The target was a DUF5618 domain-containing protein, and its designed binder was a nanobody (VHH).

Target sequence: MGDFQKHIELAKEKLKATITAYDNKQSTVVGDLGTKVVEQLVEADAARNNIHFGDHQNRHEYSNKNFPPEVNKAMRNIWFAYGDLGYDGINGKRAKIVIDNLKIVIEFFEKRFGEKIYENP

Starting nanobody: QLQLVESGGGLVQAGGSMRLSCAASGTISKYYMGWHRQAPGKQRELVARINGKSTYYDDSVKGRFTISRDNTKNTVYLQMNSLKVEDTAVYYCAAGNTLITRLEVEDVDYWGQGTQVTVSS

Here is the predicted structure of the unmutated complex.
Amino acid sequence: MGDFQKHIELAKEKLKATITAYDNKQSTVVGDLGTKVVEQLVEADAARNNIHFGDHQNRHEYSNKNFPPEVNKAMRNIWFAYGDLGYDGINGKRAKIVIDNLKIVIEFFEKRFGEKIYENP
Amino acid sequence: QLQLVESGGGLVQAGGSMRLSCAASGTISKYYMGWHRQAPGKQRELVARINGKSTYYDDSVKGRFTISRDNTKNTVYLQMNSLKVEDTAVYYCAAGNTLITRLEVEDVDYWGQGTQVTVSS
């Protein structure tokens, strides 16, 4: 399995877990897993061009350069909500922010990759 | 911004039928669509939801109500048969994030203004 496809499979796994956590009102889990979905999708995009990141700073710089402003804003909103959920753990509004911005990110990468990441029930 | 406008409500005798429509200002294929209702003195409750071919009905309306959608007309319908006096309520069209498997009040992104359904004996 190539690096691109490996990242896609991890993103799918984490997305399913994120959605399950949301439905079960596990807000801190939503925050933790939601950011990892984003990370795997950015890694998948970079892997298509044989680019690999050594740290989070390089990933953020790649995203700013390569993705539209609205997608980068959605990623930042997930990142900020993760920080609050990780500290507090009980704010359902922050979990909704993660899910809503994940939809924006997922739809962008599905179009960019030509591949489904979210599978309807 | 998605705007939702309900129509088709009114007065109907018990045992009768009525069809509600919800016209959306934009593409609805991106959303779980559904109907909530609010009876006098009660809280708003989910009646039915649809995402793609997947549907859900509250036990109180199962077998009597049918939700459907026409994505080319950006319209959602609620066919209500065998109406009972306890179906009397304001009915609200709702749209929510397709990543989640529920459409509870807190999950709804856009609401219609509501249409009154009154069932008389």

The target site comprised the helical residues L15, I19, Y22, D23, K96, I99, D100, L102, K103 and I106, and the loop residues K25 and Y118. Numbering is sequential along each chain, rather than by antibody convention. All structures and binding changes were computed, not measured, and reflect how a model judged each variant's interface.

The nanobody engaged mainly through its third binding loop, CDR3. Its L99 and I100 supplied nonpolar packing, while its N97, T101 and D107 hydrogen-bonded to target D100, D23 and Y22, respectively. Each candidate was compared with the parent sequence, the best design up to that point.

Set against the starting sequence, a candidate with Y32->V in CDR1 and N97->P and T98->I in CDR3 was predicted to bind more weakly. Binder N97 had hydrogen-bonded to target D100 and the backbone of target I99, the T98 backbone had bonded to target Y118, and Y32 had grazed target P121. The candidate could not be placed reliably, but proline lacks the amide side chain that made the N97 bonds.

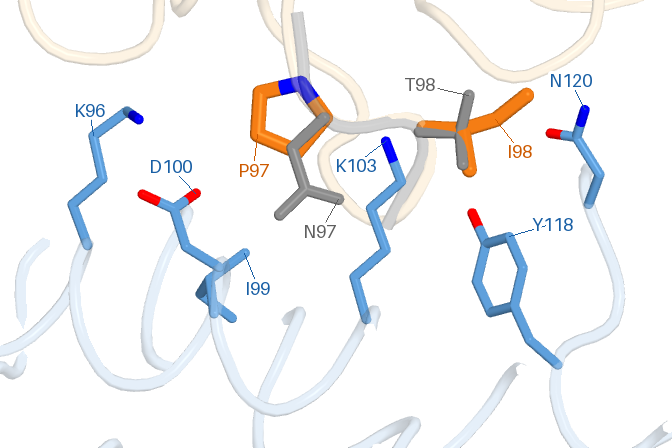
N97->P and T98->I near target I99, D100, K103 and Y118, with old side chains gray, new ones orange and target residues blue. Dashes in these pictures mark polar contacts in a single prediction; the discussion ignores those that don't recur across predictions.

The pair N97->L and L99->Y was classed as lowering predicted affinity. Binder L99 had rested against target L102, K103 and Y118. No dependable pose emerged, so the lost amide and the larger, more polar ring both remained possible causes.

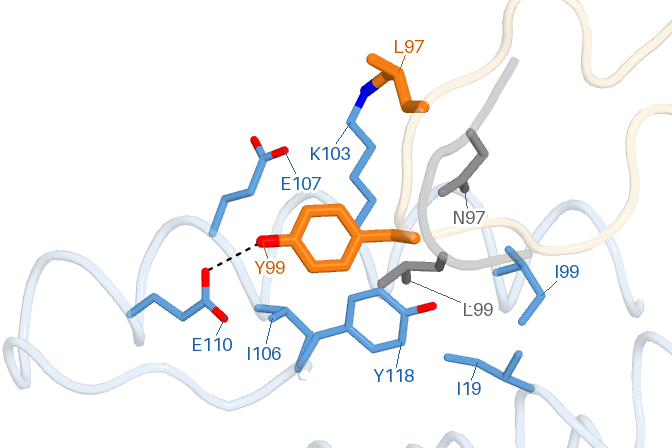
L99->Y and N97->L near target I19, I99, K103 and Y118.

Introducing Y31->E in CDR1 with L99->E brought a decline in modelled binding. Binder Y31 had only brushed target K103. The new arrangement was uncertain, though a carboxylate in the largely nonpolar seat of binder L99 would probably be costly to strip of water.

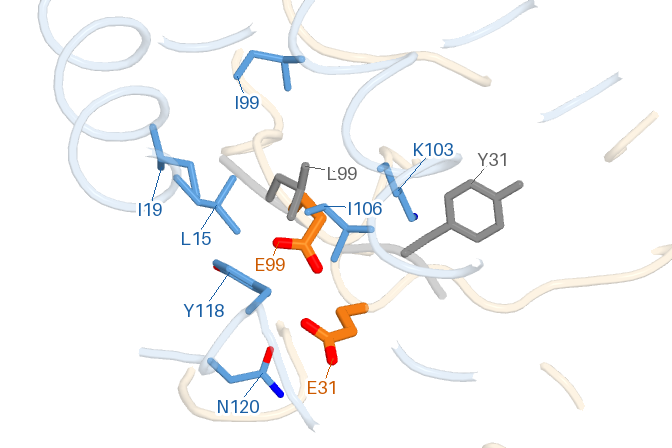
L99->E and Y31->E laid onto the parent's pose, near target L15, I19, K103 and Y118.

Relative to the parent sequence, the N97->L and L99->P candidate was computed to bind less tightly. Its position was unresolved. Leucine could not reproduce the hydrogen bonds of binder N97, and proline may have both reduced packing and distorted CDR3.

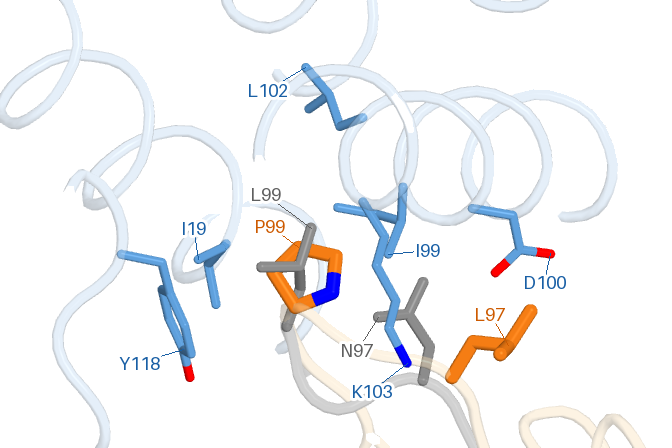
L99->P and N97->L laid onto the parent's pose, near target I99, D100, L102 and Y118.

The combination N97->G, T98->P and E104->D was predicted to be affinity-lowering. Binder E104 had no lasting target contact, so suspicion fell on removing the N97 side chain and constraining the backbone that had bonded to target Y118. There was no reliable pose to confirm this.

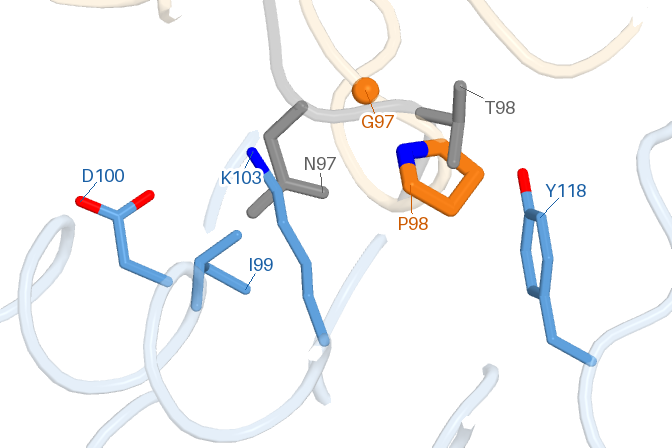
T98->P and N97->G near target I99, D100, K103 and Y118.

Making K53->R in CDR2 together with T98->I gave an improvement in predicted binding. Neither residue at binder position 53 held a steady contact, and I98 kept the backbone hydrogen bond to target Y118, so the contacts did not explain the gain. Both substitutions entered the parent sequence.

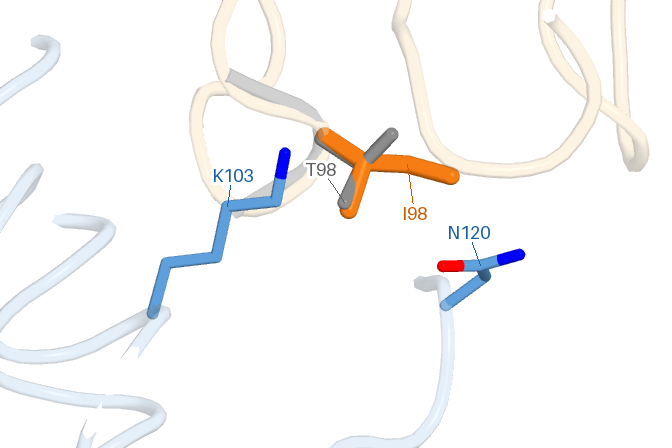
T98->I near target K103 and N120.

Against this new parent, the candidate carrying R53->H, I98->W and T101->K was expected to bind more weakly. Binder position 53 stayed disengaged. W98 packed against target K103 and Y118 and hydrogen-bonded to target E107, but lacked the earlier backbone bond to Y118. Binder K101 lay against target D23 without threonine's hydrogen bond, and binder K30 lost its backbone bond to target K103. The indole's new contacts apparently did not repay these losses.

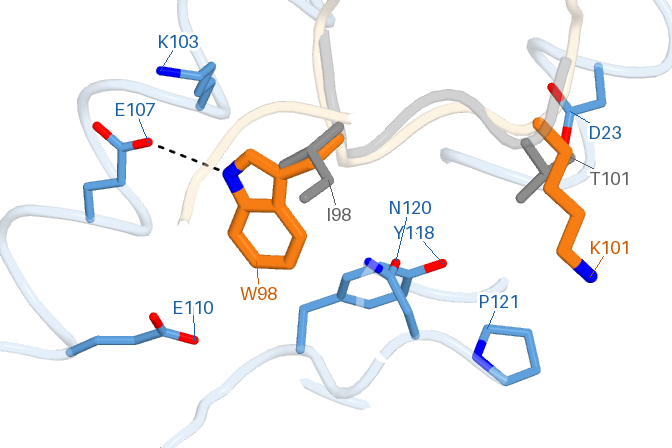
I98->W and T101->K near target D23, K103, E107 and Y118.

The pair Y32->N and T101->R was computed to be affinity-enhancing. Binder position 32 had no steady contact before or after. Where threonine had simply hydrogen-bonded to target D23, R101 bonded through its backbone and also packed against it, while binder R102 gained packing on target Y22. A long cationic side chain plausibly suited the aspartate, although its contribution was not isolated. Both substitutions were carried forward.

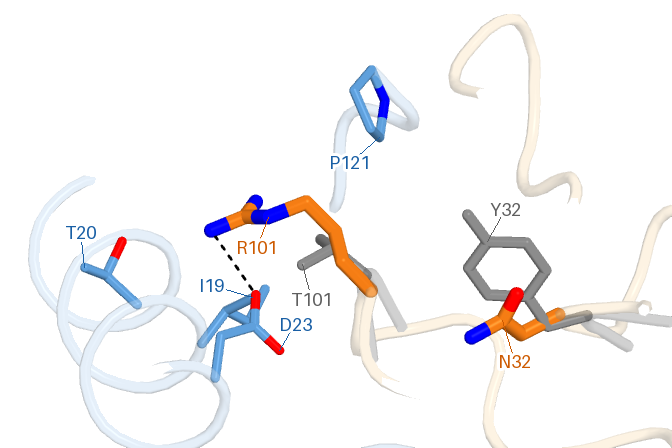
T101->R and Y32->N, shown with target I19, T20, D23 and P121.

Introducing G52->N in CDR2 with N97->D and L99->W produced a large decline in modelled binding. Binder W99 extended leucine's packing to target I19 and I106. However, D97 exchanged asparagine's hydrogen bonds for a salt bridge to target K103 and put negative charge beside target D100. Binder positions 51 and 52 lost their bonds to target N120, and binder I98 lost its hold on target K103 and Y118. Repulsion and broken bonds probably outweighed any benefit from the ring.

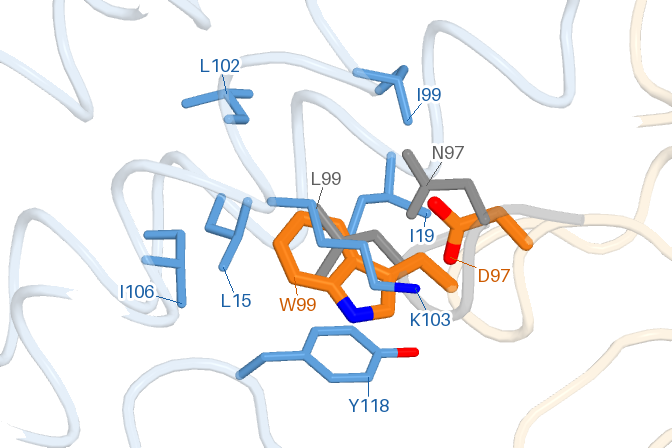
L99->W and N97->D near target I19, L102, K103, I106 and Y118.

Compared with the parent sequence, the Y31->V, S54->K and N97->V candidate was predicted to bind far more weakly. Binder Y31 and CDR2 residue S54 had merely skimmed target K103 and P121, respectively. No trustworthy pose was found, but valine's inability to replace the N97 hydrogen bonds seemed the likeliest cause.

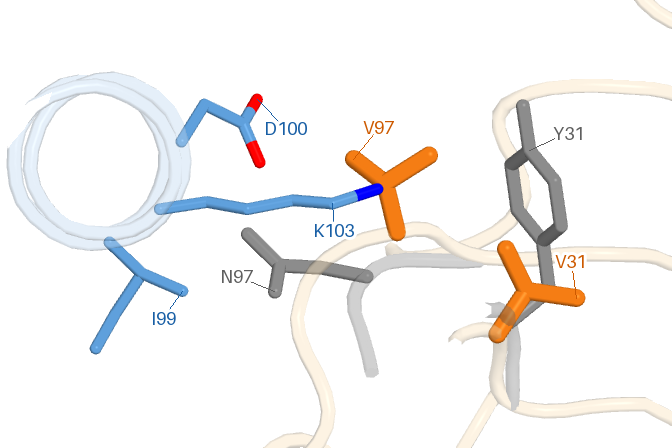
N97->V and Y31->V laid onto the parent's pose, near target I99, D100 and K103.

The pair I100->Y and R101->A was classed as sharply lowering computed affinity. Binder I100 had nestled against target Y22 and I99, and R101 against target D23. The candidate's placement was uncertain; tyrosine may have crowded the first patch, while alanine offered little to the second.

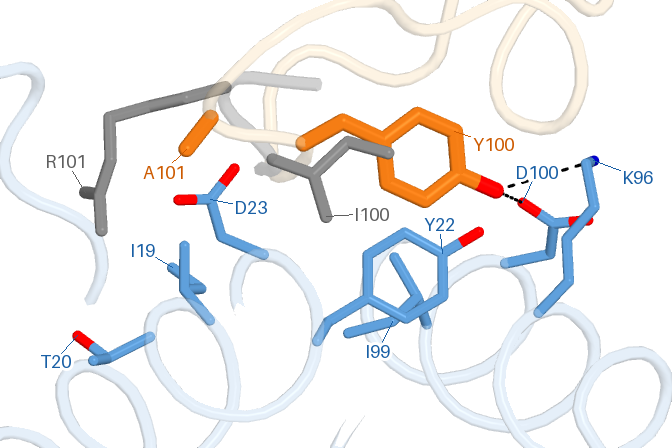
I100->Y and R101->A near target Y22, D23, K96 and I99.

With N32->V, N97->S and R101->T came a steep fall in predicted binding. Binder position 32 still made no steady contact. S97 only grazed target I99 and K103, T101 only grazed target D23 and P121, and binder I98 stopped packing on K103. Although polar, serine and threonine were apparently too short to maintain their predecessors' interactions.

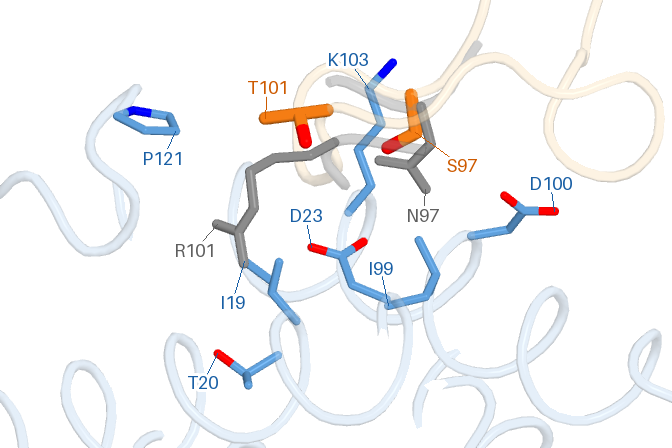
N97->S and R101->T near target D23, I99, D100 and K103.

Beside the parent sequence, the K30->G, Y31->N and N97->A candidate was modelled as a far weaker binder. The two CDR1 residues had touched target K103 only lightly, whereas alanine removed the hydrogen-bonding amide at binder position 97. That loss was a reasonable explanation, though no settled pose was available to test it.

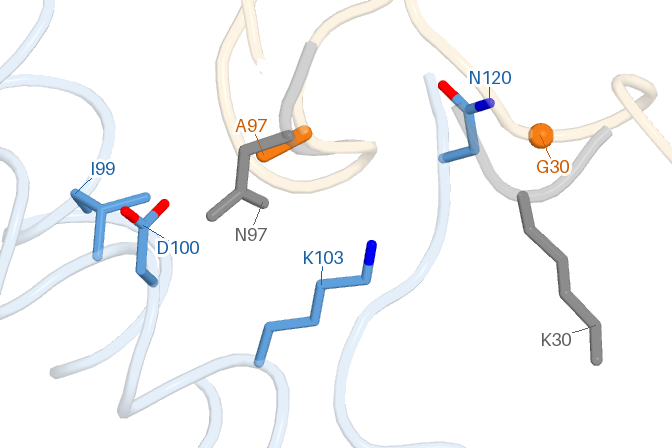
N97->A and K30->G near target I99, D100, K103 and N120.

The combination R53->G, I100->L and R101->S was predicted to lower affinity. Binder L100 retained packing on target Y22 and I99, and G53 gave up only a glancing contact with target P121. S101, however, scarcely reached target D23, and binder R102 no longer packed on target Y22 and K25. These losses seemingly exceeded the value of a new salt bridge from binder E106 to target K25 and a backbone bond from binder N51 to target N120.

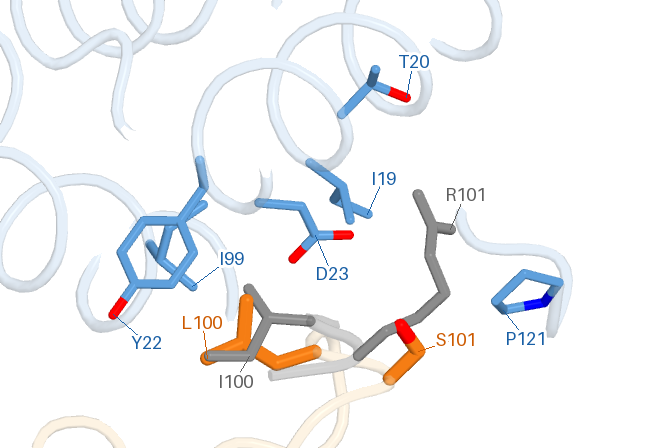
I100->L and R101->S near target Y22, D23, I99 and P121.

Introducing I100->R, R101->S and R102->K led to a large drop in computed binding. Binder R100 kept isoleucine's packing partners and formed a salt bridge to target D100, but approached the like charge of target K96. Binder S101 hydrogen-bonded to target D23 without packing, and K102 only brushed D23 where arginine had engaged target Y22, D23 and K25. Repulsion and this loosened grip probably dominated, despite a salt bridge from binder E106 to target K25.

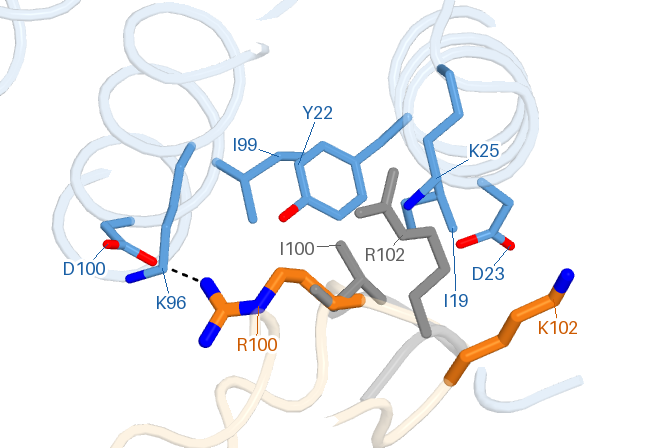
I100->R and R102->K near target Y22, D23, K25, K96 and D100.

Set against the parent sequence, the L99->W, R101->K and D109->N candidate was predicted to bind more tightly. Binder W99 kept leucine's contacts with target L102, K103 and Y118 and added target L15, I19, I99 and I106. Binder K101 preserved the backbone bond and packing at target D23. Further along CDR3, N109 replaced a salt bridge to target K96 with a hydrogen bond and removed a negative charge near target D100. Broader burial and less repulsion plausibly outweighed the loss of binder N51's bond to target N120 and of packing by binder N97 and I98 on target K103. All three substitutions were kept.

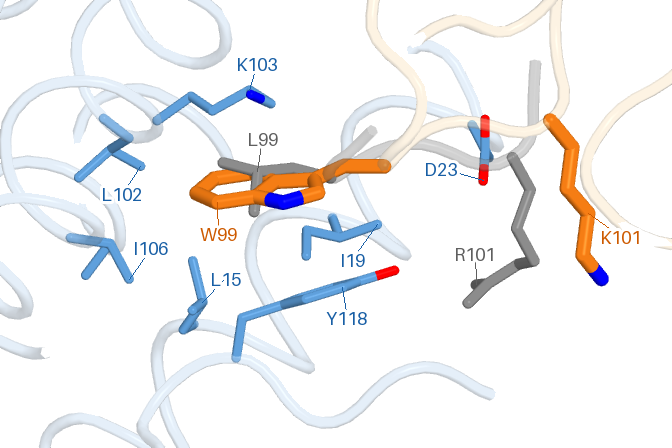
L99->W and R101->K near target L15, I19, D23, L102, I106 and Y118.

This candidate was the best overall, with a confidently modelled interface and far better predicted binding than the start. It differed from the start by Y32->N, K53->R, T98->I, L99->W, T101->K and D109->N.

Final nanobody: QLQLVESGGGLVQAGGSMRLSCAASGTISKYNMGWHRQAPGKQRELVARINGRSTYYDDSVKGRFTISRDNTKNTVYLQMNSLKVEDTAVYYCAAGNIWIKRLEVEDVNYWGQGTQVTVSS

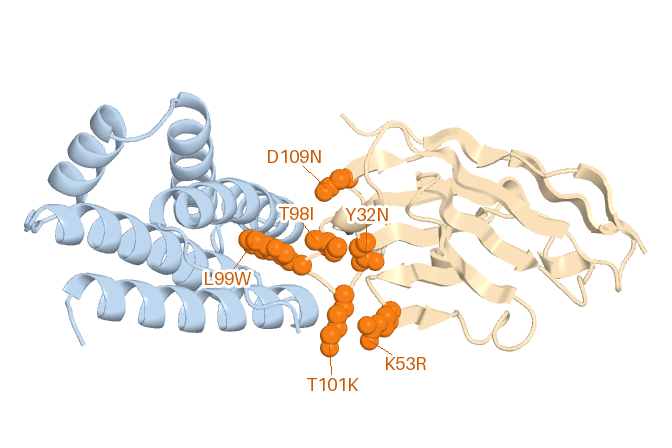
The whole final complex, with the target pale blue, the binder pale orange and side chains that differ from the start as orange spheres.

The predictions favored a CDR3 with a nonpolar center and well-matched polar edges. In the best design, tryptophan at binder position 99 covered the hydrophobic patch around target L15, I19, L102 and I106, and binder I100 rested on target Y22. Asparagine was preferred at binder position 97, bonding to target D100 and the I99 backbone. Every candidate that replaced it fared worse, even one with W99, although none changed it alone. Around target D23, the predictions favored lysine or arginine at binder position 101 and arginine at 102, though K101 also appeared in a losing combination. Binder D107 bonded to target Y22, and a neutral amide at binder position 109 met target K96. Disfavored, always alongside other substitutions, were an acid at binder position 97 or 99, proline at 97 through 99, tryptophan at 98, tyrosine or arginine at 100, and short side chains at 101.